The target is the bacterial protein YhfA: MADKITTQWKGNMLFESDNPSGNSVLMDTSPQNGGNYDGLGPKAMMLSSLAGCSGLDIISILNKMKTSVADFKMEVVGELTEQHPKYYHSVKVDYHFYGTDLDENKIQRAVDLSVETYCGVMEMFRRFAKVETNTYFHSS

The starting binder is a nanobody: QVQLQESGGGLVQPGGSLRLSCAASGDISKYFLSGWYRQSPGKQRELVATIFSDGSTYHVYSVKGRFTISRENAKNAWYLQMNSLKPEDTGVYYCHAMDDDLEESWGQGTQVTVSS

Computed backbone of the complex, before any changes:
Amino acid sequence: MADKITTQWKGNMLFESDNPSGNSVLMDTSPQNGGNYDGLGPKAMMLSSLAGCSGLDIISILNKMKTSVADFKMEVVGELTEQHPKYYHSVKVDYHFYGTDLDENKIQRAVDLSVETYCGVMEMFRRFAKVETNTYFHSS
Amino acid sequence: QVQLQESGGGLVQPGGSLRLSCAASGDISKYFLSGWYRQSPGKQRELVATIFSDGSTYHVYSVKGRFTISRENAKNAWYLQMNSLKPEDTGVYYCHAMDDDLEESWGQGTQVTVSS
């Protein structure tokens, strides 16, 4: 099975890409590079995709474990190579969970299942970058 | 303590089919996930497919469209239907499960050999 997307040039440096979901995103570049910041930077979208793919796994698994959290965010830091072509050679994903009486063992297991097994974007990143993940638990 | 036993392995020609069964010695309704792993000669054990307690499934890319995992709680069993088998599918297949307390169970393994 294959997914298809169409990315359409909209003038200047602006591109619009569809998605199998029926939604779309705009991509653009900085004013220094001739754009207007009217869309997401394509390379940084890879970091957003990593977080999104992993986060969807984690929430799905937590639901199956009947375990809930009050809030959840991810912070992803990618380091680009110094030489062209510049790509992310290392990434760090920090998972932050918030709530009272968090079941840290089940939450950590859900993170591990995503990172090690189910997240396809994580697997893609491991093939070209060093990947580090950390999990943090916060009262409320 | 629940024990898992695989069956249905064997020798098959490329393009053929096999159906693996995992029989559990006790109630499997407590397992939030059940699945199959395989170990090919000279390689690490790798996930093949998972079925969760809510019926959702996951198949690794290399088997997607060819293999189908299923589960029958009433029979304390889950299965792997393997179609369009390739030599690369050769290995020892292990059933696996994890319960709500994060306790894991593994089977002893069944050999699948795909050879022309």
């Amino acid at each position: 099975m294959a997914d298809k997307i169409t990315t359409q040039w909209k003038g200047n440096m602006l591109f619009e890409s569809d998605n199998p979901s029926g939604n779309s995103v705009l991509m653009d570049t900085s004013p220094q590079n001739g754009g207007n910041y009217d869309g997401l930077g394509p390379k940084a979208m890879m970091l957003s995709s990593l977080a999104g793919c992993s986060g969807l796994d984690i929430i799905s698994i937590l639901n199956k474990m009947k375990t809930s959290v009050a809030d959840f965010k991810m912070e992803v830091v990618g380091e680009l190579t110094e030489q062209h072509p510049k790509y992310y050679h290392s990434v760090k994903v920090d998972y932050h969970f918030y709530g009272t009486d968090l079941d840290e063992n089940k939450i950590q297991r859900a993170v591990d299942l995503s990172v090690e097994t189910y997240c396809g974007v994580m697997e893609m990143f491991r093939r070209f970058a060093k990947v580090e993940t950390n999990t943090y638990f916060h009262s409320s | 303590q629940v024990q898992l036993q695989e069956s249905g392995g064997g020798l098959v020609q490329p393009g053929g089919s096999l159906r693996l069964s995992c029989a559990a010695s006790g109630d499997i309704s407590k397992y939030f996930l059940s699945g199959w792993y395989r170990q090919s000669p000279g390689k690490q054990r790798e996930l093949v497919a998972t079925i969760f307690s809510d019926g959702s499934t996951y198949h690794v890319y290399s088997v997607k469209g060819r293999f189908t995992i299923s589960r029958e709680n009433a029979k304390n069993a889950w299965y792997l239907q393997m179609n369009s088998l390739k030599p690369e599918d050769t290995g020892v297949y292990y059933c696996h499960a994890m319960d709500d307390d994060l306790e894991e169970s593994w089977g002893q393994g069944t050999q699948v050999t795909v050879s022309s």

Numbering runs sequentially along each chain, not by an antibody scheme. Nothing here is measured: the structures are predictions, and each mutation's effect is inferred from the modelled interface.

The nanobody sits against a helical surface. In CDR1, Phe32 rests on target Met65. In CDR2, Phe52 and Asp54 meet target Lys64, while Thr50, Phe52 and Tyr58 gather around target Tyr118, joined by framework Leu47. CDR3 lies along target Asn105, Lys106 and Arg109, with its Glu104 salt-bridged to that arginine. This is the first working design.

## Mutant 1

Binder Phe32 packs against target Met65, and Asp54 forms a salt bridge with target Lys64. With p.Phe32Met/p.Asp54Asn on the binder, predicted binding drops sharply. No reliable pose emerges; losing the ring, the charge or both could be responsible.

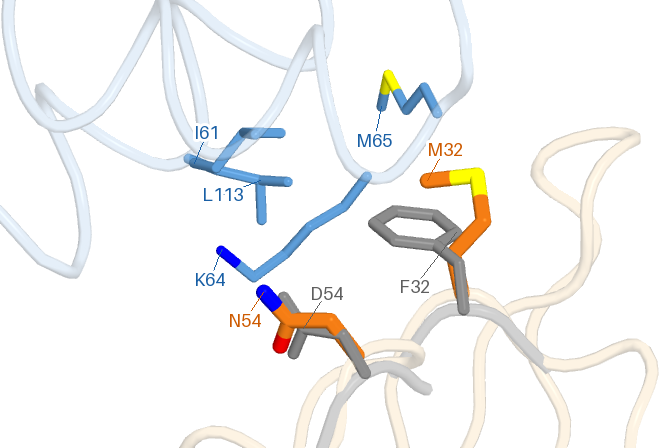
p.Phe32Met/p.Asp54Asn overlaid on the earlier pose near target Lys64 and Met65, with old side chains gray, new ones orange and target residues blue. Each close-up shows one of several predicted models, with close polar atoms joined by dashes; the text counts only contacts that most of the models share.

## Mutant 2

Binder Leu33 grazes target Leu113 and Tyr118, Ser56 grazes target Lys64, and Asp100 makes a backbone hydrogen bond with target Lys106. For p.Leu33Arg/p.Ser56Asp/p.Asp100Thr against the working design, predicted binding is about a tie. Arg33 packs on target Leu113 and hydrogen-bonds to Tyr118, Asp56 pairs with target Lys64, and Thr100 keeps the backbone bond. The added contacts bring no clear gain, and the mutations are not kept.

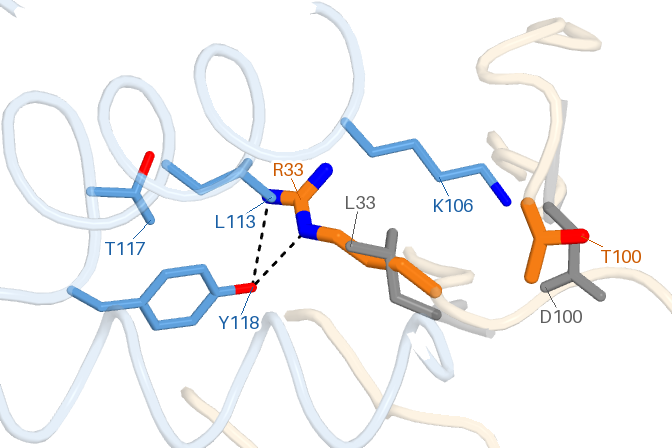
p.Leu33Arg/p.Asp100Thr beside target Lys106, Leu113 and Tyr118.

## Mutant 3

Binder Tyr58 leans on target Tyr118, and Leu102 lies against target Asn105, Lys106 and Arg109. When p.Tyr58Trp/p.Leu102His is introduced, predicted binding declines steeply. The model cannot place the binder confidently; either new ring may fit poorly.

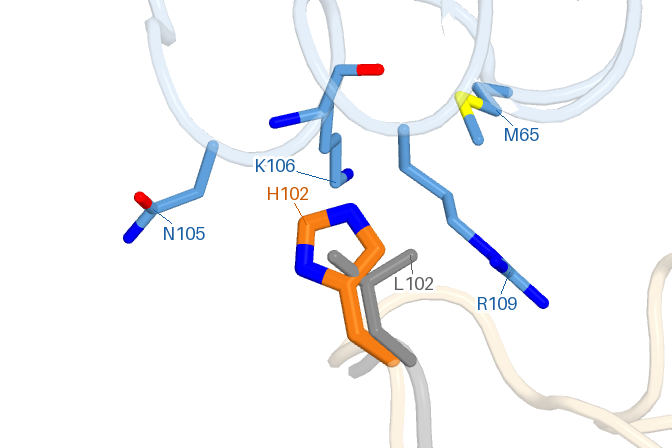
p.Leu102His beside target Asn105, Lys106 and Arg109.

## Mutant 4

Binder Phe32 contacts target Met65, Leu33 skims target Leu113 and Tyr118, and Tyr58 packs on that tyrosine. p.Phe32Ile/p.Leu33Ile/p.Tyr58Asn gives a much worse predicted binder, with no dependable pose. Removing both aromatic rings may cost too much packing surface.

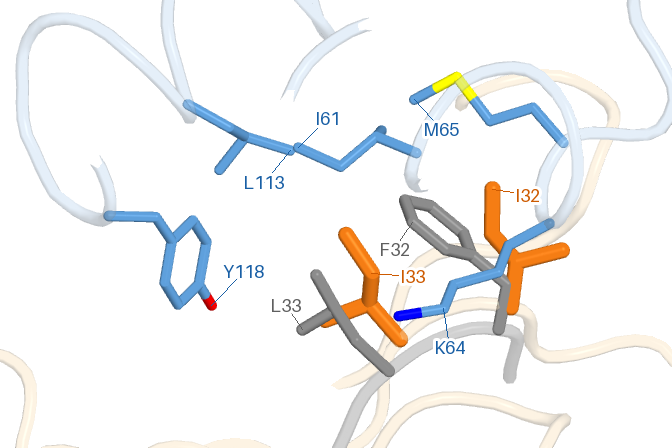
p.Phe32Ile/p.Leu33Ile near target Met65, Leu113 and Tyr118.

## Mutant 5

Binder Ser56 just reaches target Lys64, while Leu102 nestles by target Asn105, Lys106 and Arg109. With p.Ser56Val/p.Leu102Arg, computed binding is far down. The pose is uncertain, though Arg102 would plausibly bring positive charge to an already positive patch.

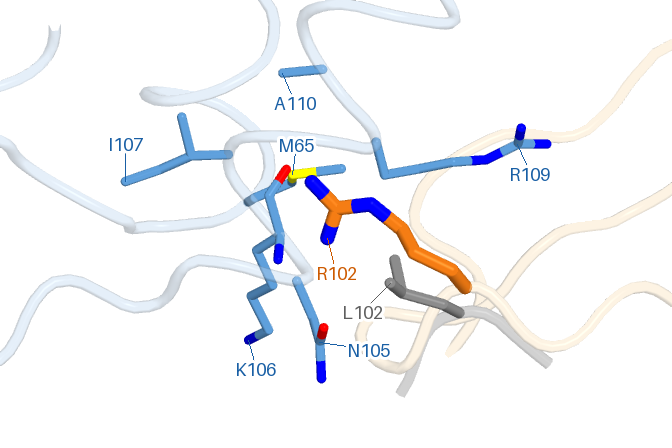
p.Leu102Arg overlaid on the earlier pose near target Lys106 and Arg109.

## Mutant 6

Binder Asp54 pairs with target Lys64, and Leu102 covers target Asn105, Lys106 and Arg109. For p.Asp54Gln/p.Leu102Gln, the predicted advantage goes heavily to the working design. No convincing complex forms, perhaps because neutral, polar glutamine replaces neither a charge nor a hydrophobic contact.

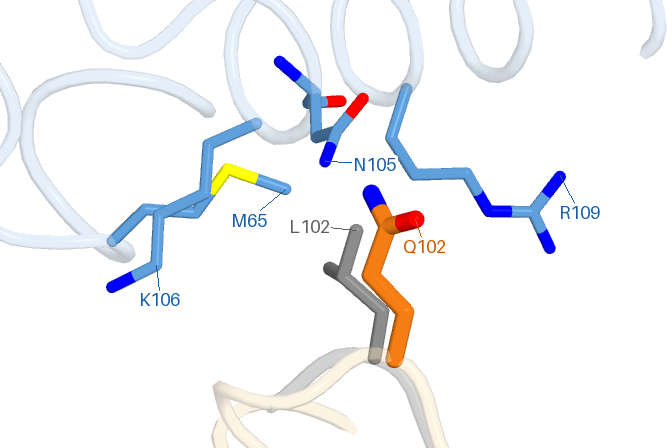
p.Leu102Gln overlaid on the earlier pose near target Asn105, Lys106 and Arg109.

## Mutant 7

Binder Phe32 rests on target Met65, Leu33 brushes target Leu113 and Tyr118, and Leu102 meets target Asn105, Lys106 and Arg109. When p.Phe32Val/p.Leu33Glu/p.Leu102Phe is introduced, modelled binding declines severely. Without a trustworthy pose, contacts cannot explain which mutation matters.

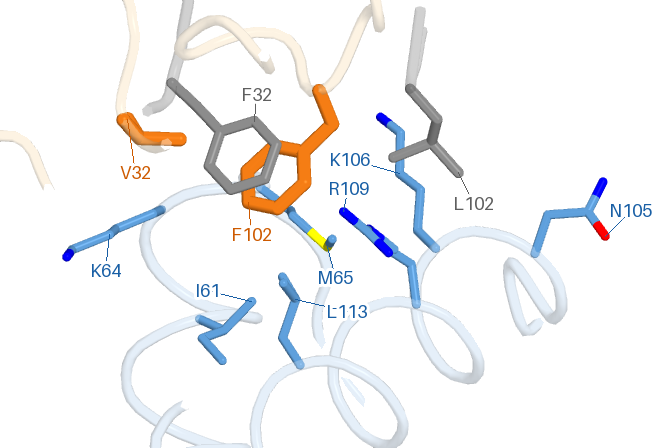
p.Phe32Val/p.Leu102Phe near target Met65, Lys106 and Arg109.

## Mutant 8

Binder Phe32 touches target Met65, and Phe52 spans target Lys64 and Tyr118. p.Phe32Tyr/p.Phe52Ala makes a far worse predicted binder, with no settled placement. Alanine probably leaves a gap, although the added hydroxyl at 32 may also contribute.

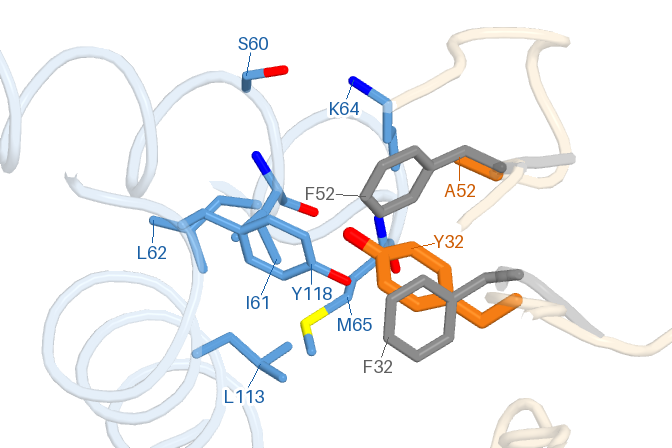
p.Phe32Tyr/p.Phe52Ala overlaid on the earlier pose near target Lys64, Met65 and Tyr118.

## Mutant 9

Binder Phe52 packs on target Lys64 and Tyr118, while Ser53 has no consistent partner. With p.Phe52Trp/p.Ser53Asn, predicted binding is up. Trp52 keeps the old contacts and reaches target Ile61, and Asn53 hydrogen-bonds to the backbone of target Lys64. Wider packing, the new bond or both likely help. This becomes the working design.

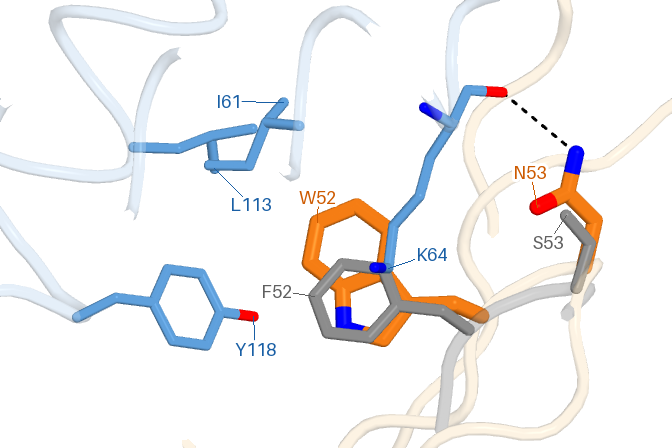
p.Phe52Trp/p.Ser53Asn beside target Ile61, Lys64 and Tyr118.

## Mutant 10

Binder Phe32 sits on target Met65, and Ser56 scarcely meets target Lys64. For p.Phe32Ile/p.Ser56Glu against the working design, the predicted advantage goes to the mutant. Ile32 still packs on target Met65, and Glu56 forms a salt bridge with target Lys64. That pairing is a plausible source of the gain, though it is not tested alone. Both mutations carry forward.

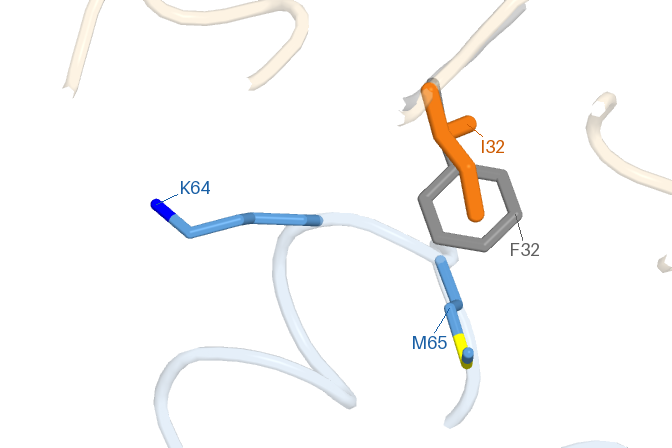
p.Phe32Ile beside target Lys64 and Met65.

## Mutant 11

Binder Tyr58 now contacts target Thr117 and Tyr118, and Leu102 still meets target Asn105, Lys106 and Arg109. When p.Tyr58Met/p.Leu102Glu is introduced, predicted binding declines markedly, leaving no reliable pose. Glutamate might seem suited to this positive patch, but any attraction apparently fails to offset the lost ring and leucine.

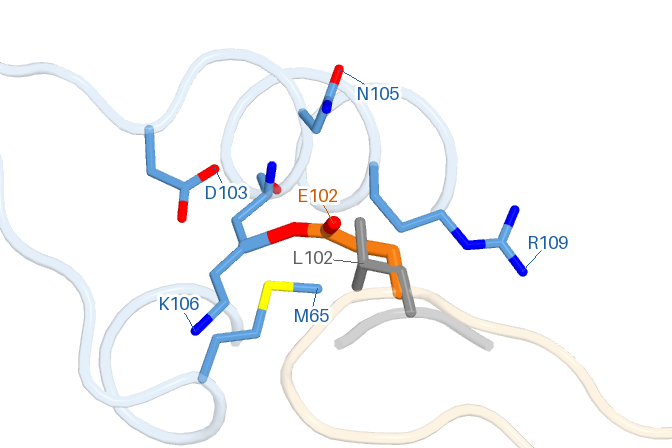
p.Leu102Glu near target Lys106 and Arg109.

## Mutant 12

Binder Ile32 packs on target Met65, Leu33 grazes target Tyr118, and Met98 lies against target Arg109. p.Ile32Phe/p.Leu33Arg/p.Met98Glu yields a much better predicted binder and becomes the working design.

The restored Phe32 contacts target Met65 and Leu113. Arg33 packs on target Leu113 and Tyr118 and hydrogen-bonds to the tyrosine, against which binder Leu47 and Thr50 also settle. Binder Asp100 loses its backbone bond. Arg33 comes close to the like charge of target Arg109, but Glu98 forms a salt bridge with that target residue and may ease the repulsion. This could explain why Arg33 accompanies only a tie in mutant 2, although no mutation here is isolated.

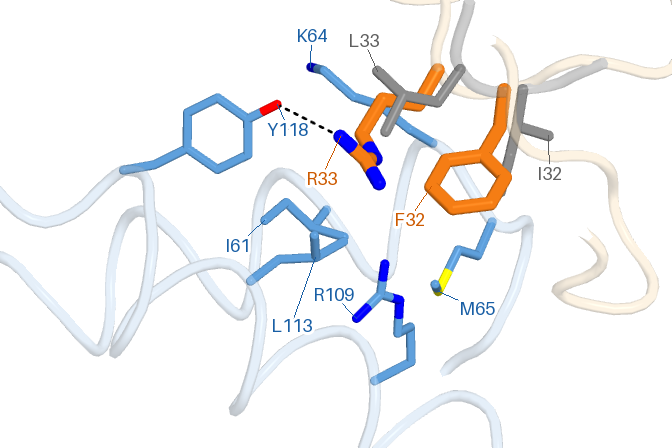
p.Ile32Phe/p.Leu33Arg beside target Met65, Arg109, Leu113 and Tyr118.

## Mutant 13

Binder Asn53 bonds to the backbone of target Lys64, Tyr58 packs on target Tyr118, and Leu102 on target Asn105, Lys106 and Arg109. With p.Asn53Thr/p.Tyr58His/p.Leu102Lys, expected binding is far down and the pose is unresolved. Lys102 may be repelled by its positive neighbours, and the other mutations also disturb established contacts.

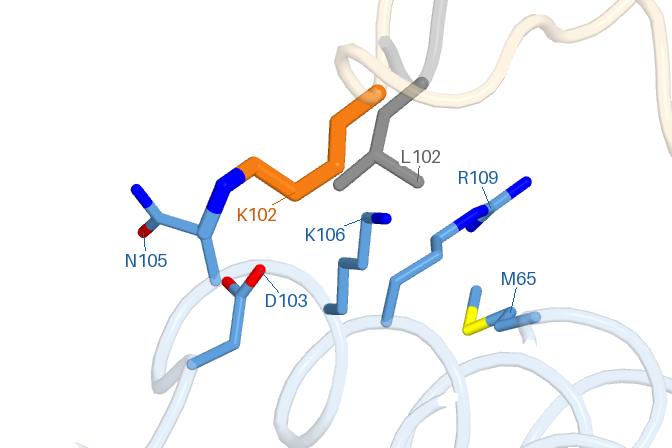
p.Leu102Lys near target Lys106 and Arg109.

## Mutant 14

Binder Phe32 covers target Met65 and Leu113, and Leu102 covers target Asn105, Lys106 and Arg109. For p.Phe32Ile/p.Leu102Ile, the working design holds a large predicted advantage. Ile32 misses target Leu113, Ile102 misses target Asn105, and binder Arg33 and Leu47 lose their hold on target Tyr118. Shape seems to matter beyond hydrophobicity, even though Ile32 is tolerated in mutant 10.

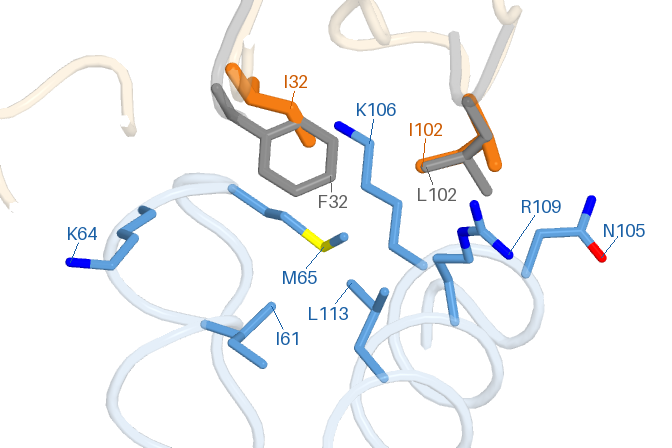
p.Phe32Ile/p.Leu102Ile near target Met65, Asn105 and Leu113.

## Mutant 15

Again, binder Phe32 meets target Met65 and Leu113, and Leu102 meets target Asn105, Lys106 and Arg109. When p.Phe32Trp/p.Leu102Glu is introduced, predicted binding declines. Trp32 additionally reaches target Ile61 and Lys64, but binder Asp54 and Glu56 stop packing on that lysine. Glu102 touches target Met65 and Arg109 without a salt bridge, leaving Asn105 and Lys106. The larger ring may gain contacts at its neighbours' expense.

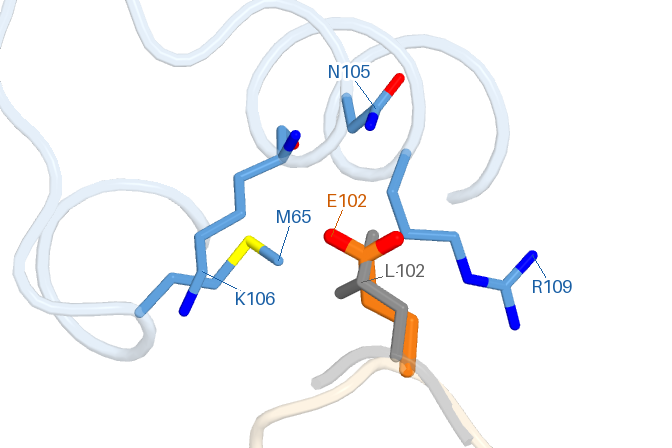
p.Leu102Glu beside target Met65, Lys106 and Arg109.

## Mutant 16

Binder Trp52 packs on target Ile61, Lys64 and Tyr118, Asn53 bonds to that lysine's backbone, and Tyr58 rests on target Tyr118. p.Trp52Asp/p.Asn53Glu/p.Tyr58Trp produces a much worse predicted binder. Asp52 pairs with target Lys64, Glu53 only brushes it, and Trp58 contacts target Thr117 and Tyr118. Binder Arg33, Leu47 and Thr50 all stop packing on target Tyr118. Another salt bridge apparently cannot replace this packing.

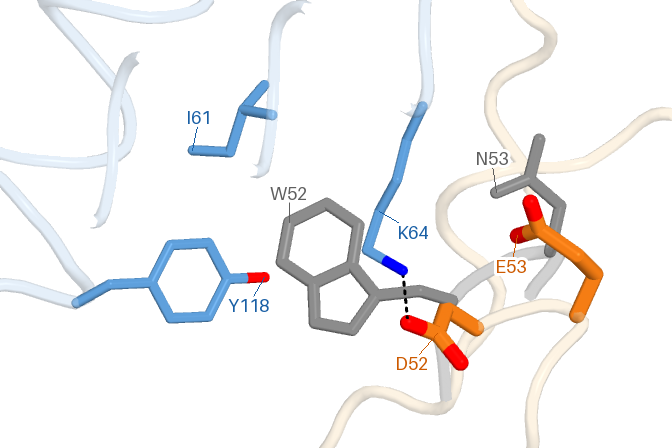
p.Trp52Asp/p.Asn53Glu beside target Ile61, Lys64 and Tyr118.

## The final design

The best design is mutant 12, which differs from the start by p.Leu33Arg/p.Phe52Trp/p.Ser53Asn/p.Ser56Glu/p.Met98Glu. It has a confidently modelled interface and is predicted to bind far better than the starting nanobody.

Its sequence is: QVQLQESGGGLVQPGGSLRLSCAASGDISKYFRSGWYRQSPGKQRELVATIWNDGETYHVYSVKGRFTISRENAKNAWYLQMNSLKPEDTGVYYCHAEDDDLEESWGQGTQVTVSS

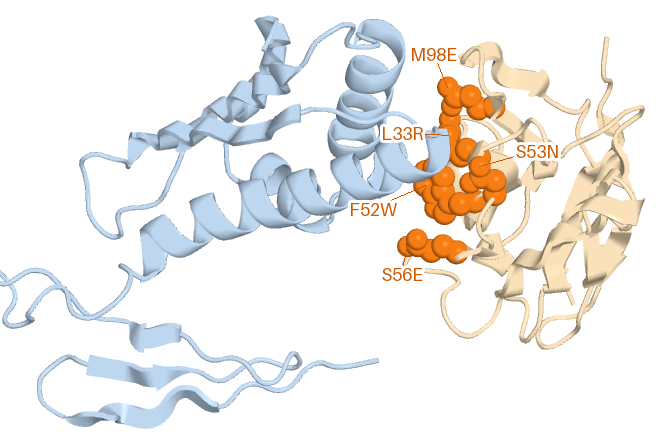
The final complex, with the target pale blue, the binder pale orange and side chains that differ from the start as orange spheres.

## What this target wants

The predictions favor close packing on the target's hydrophobic surface, with acidic partners for its positive residues. On the binder, that means Phe32 over target Met65 and Leu113, and a large aromatic such as Trp52 across target Ile61, Lys64 and Tyr118. Binder Leu47 and Tyr58 pack on that tyrosine, while Arg33 and Thr50 also hydrogen-bond to it. Target Lys64 suits acids at binder positions 54 and 56, plus Asn53 for its backbone, and target Arg109 suits glutamates at 98 and 104. Leucine is favored at 102, probably because it fits the nonpolar stems of target Lys106 and Arg109.

The predictions disfavor shrinking position 52, neutralizing Asp54, or replacing Tyr58 or Leu102, even with similar residues. Every mutant making such a change fares worse, but each also carries other mutations, so the individual preferences remain inferences.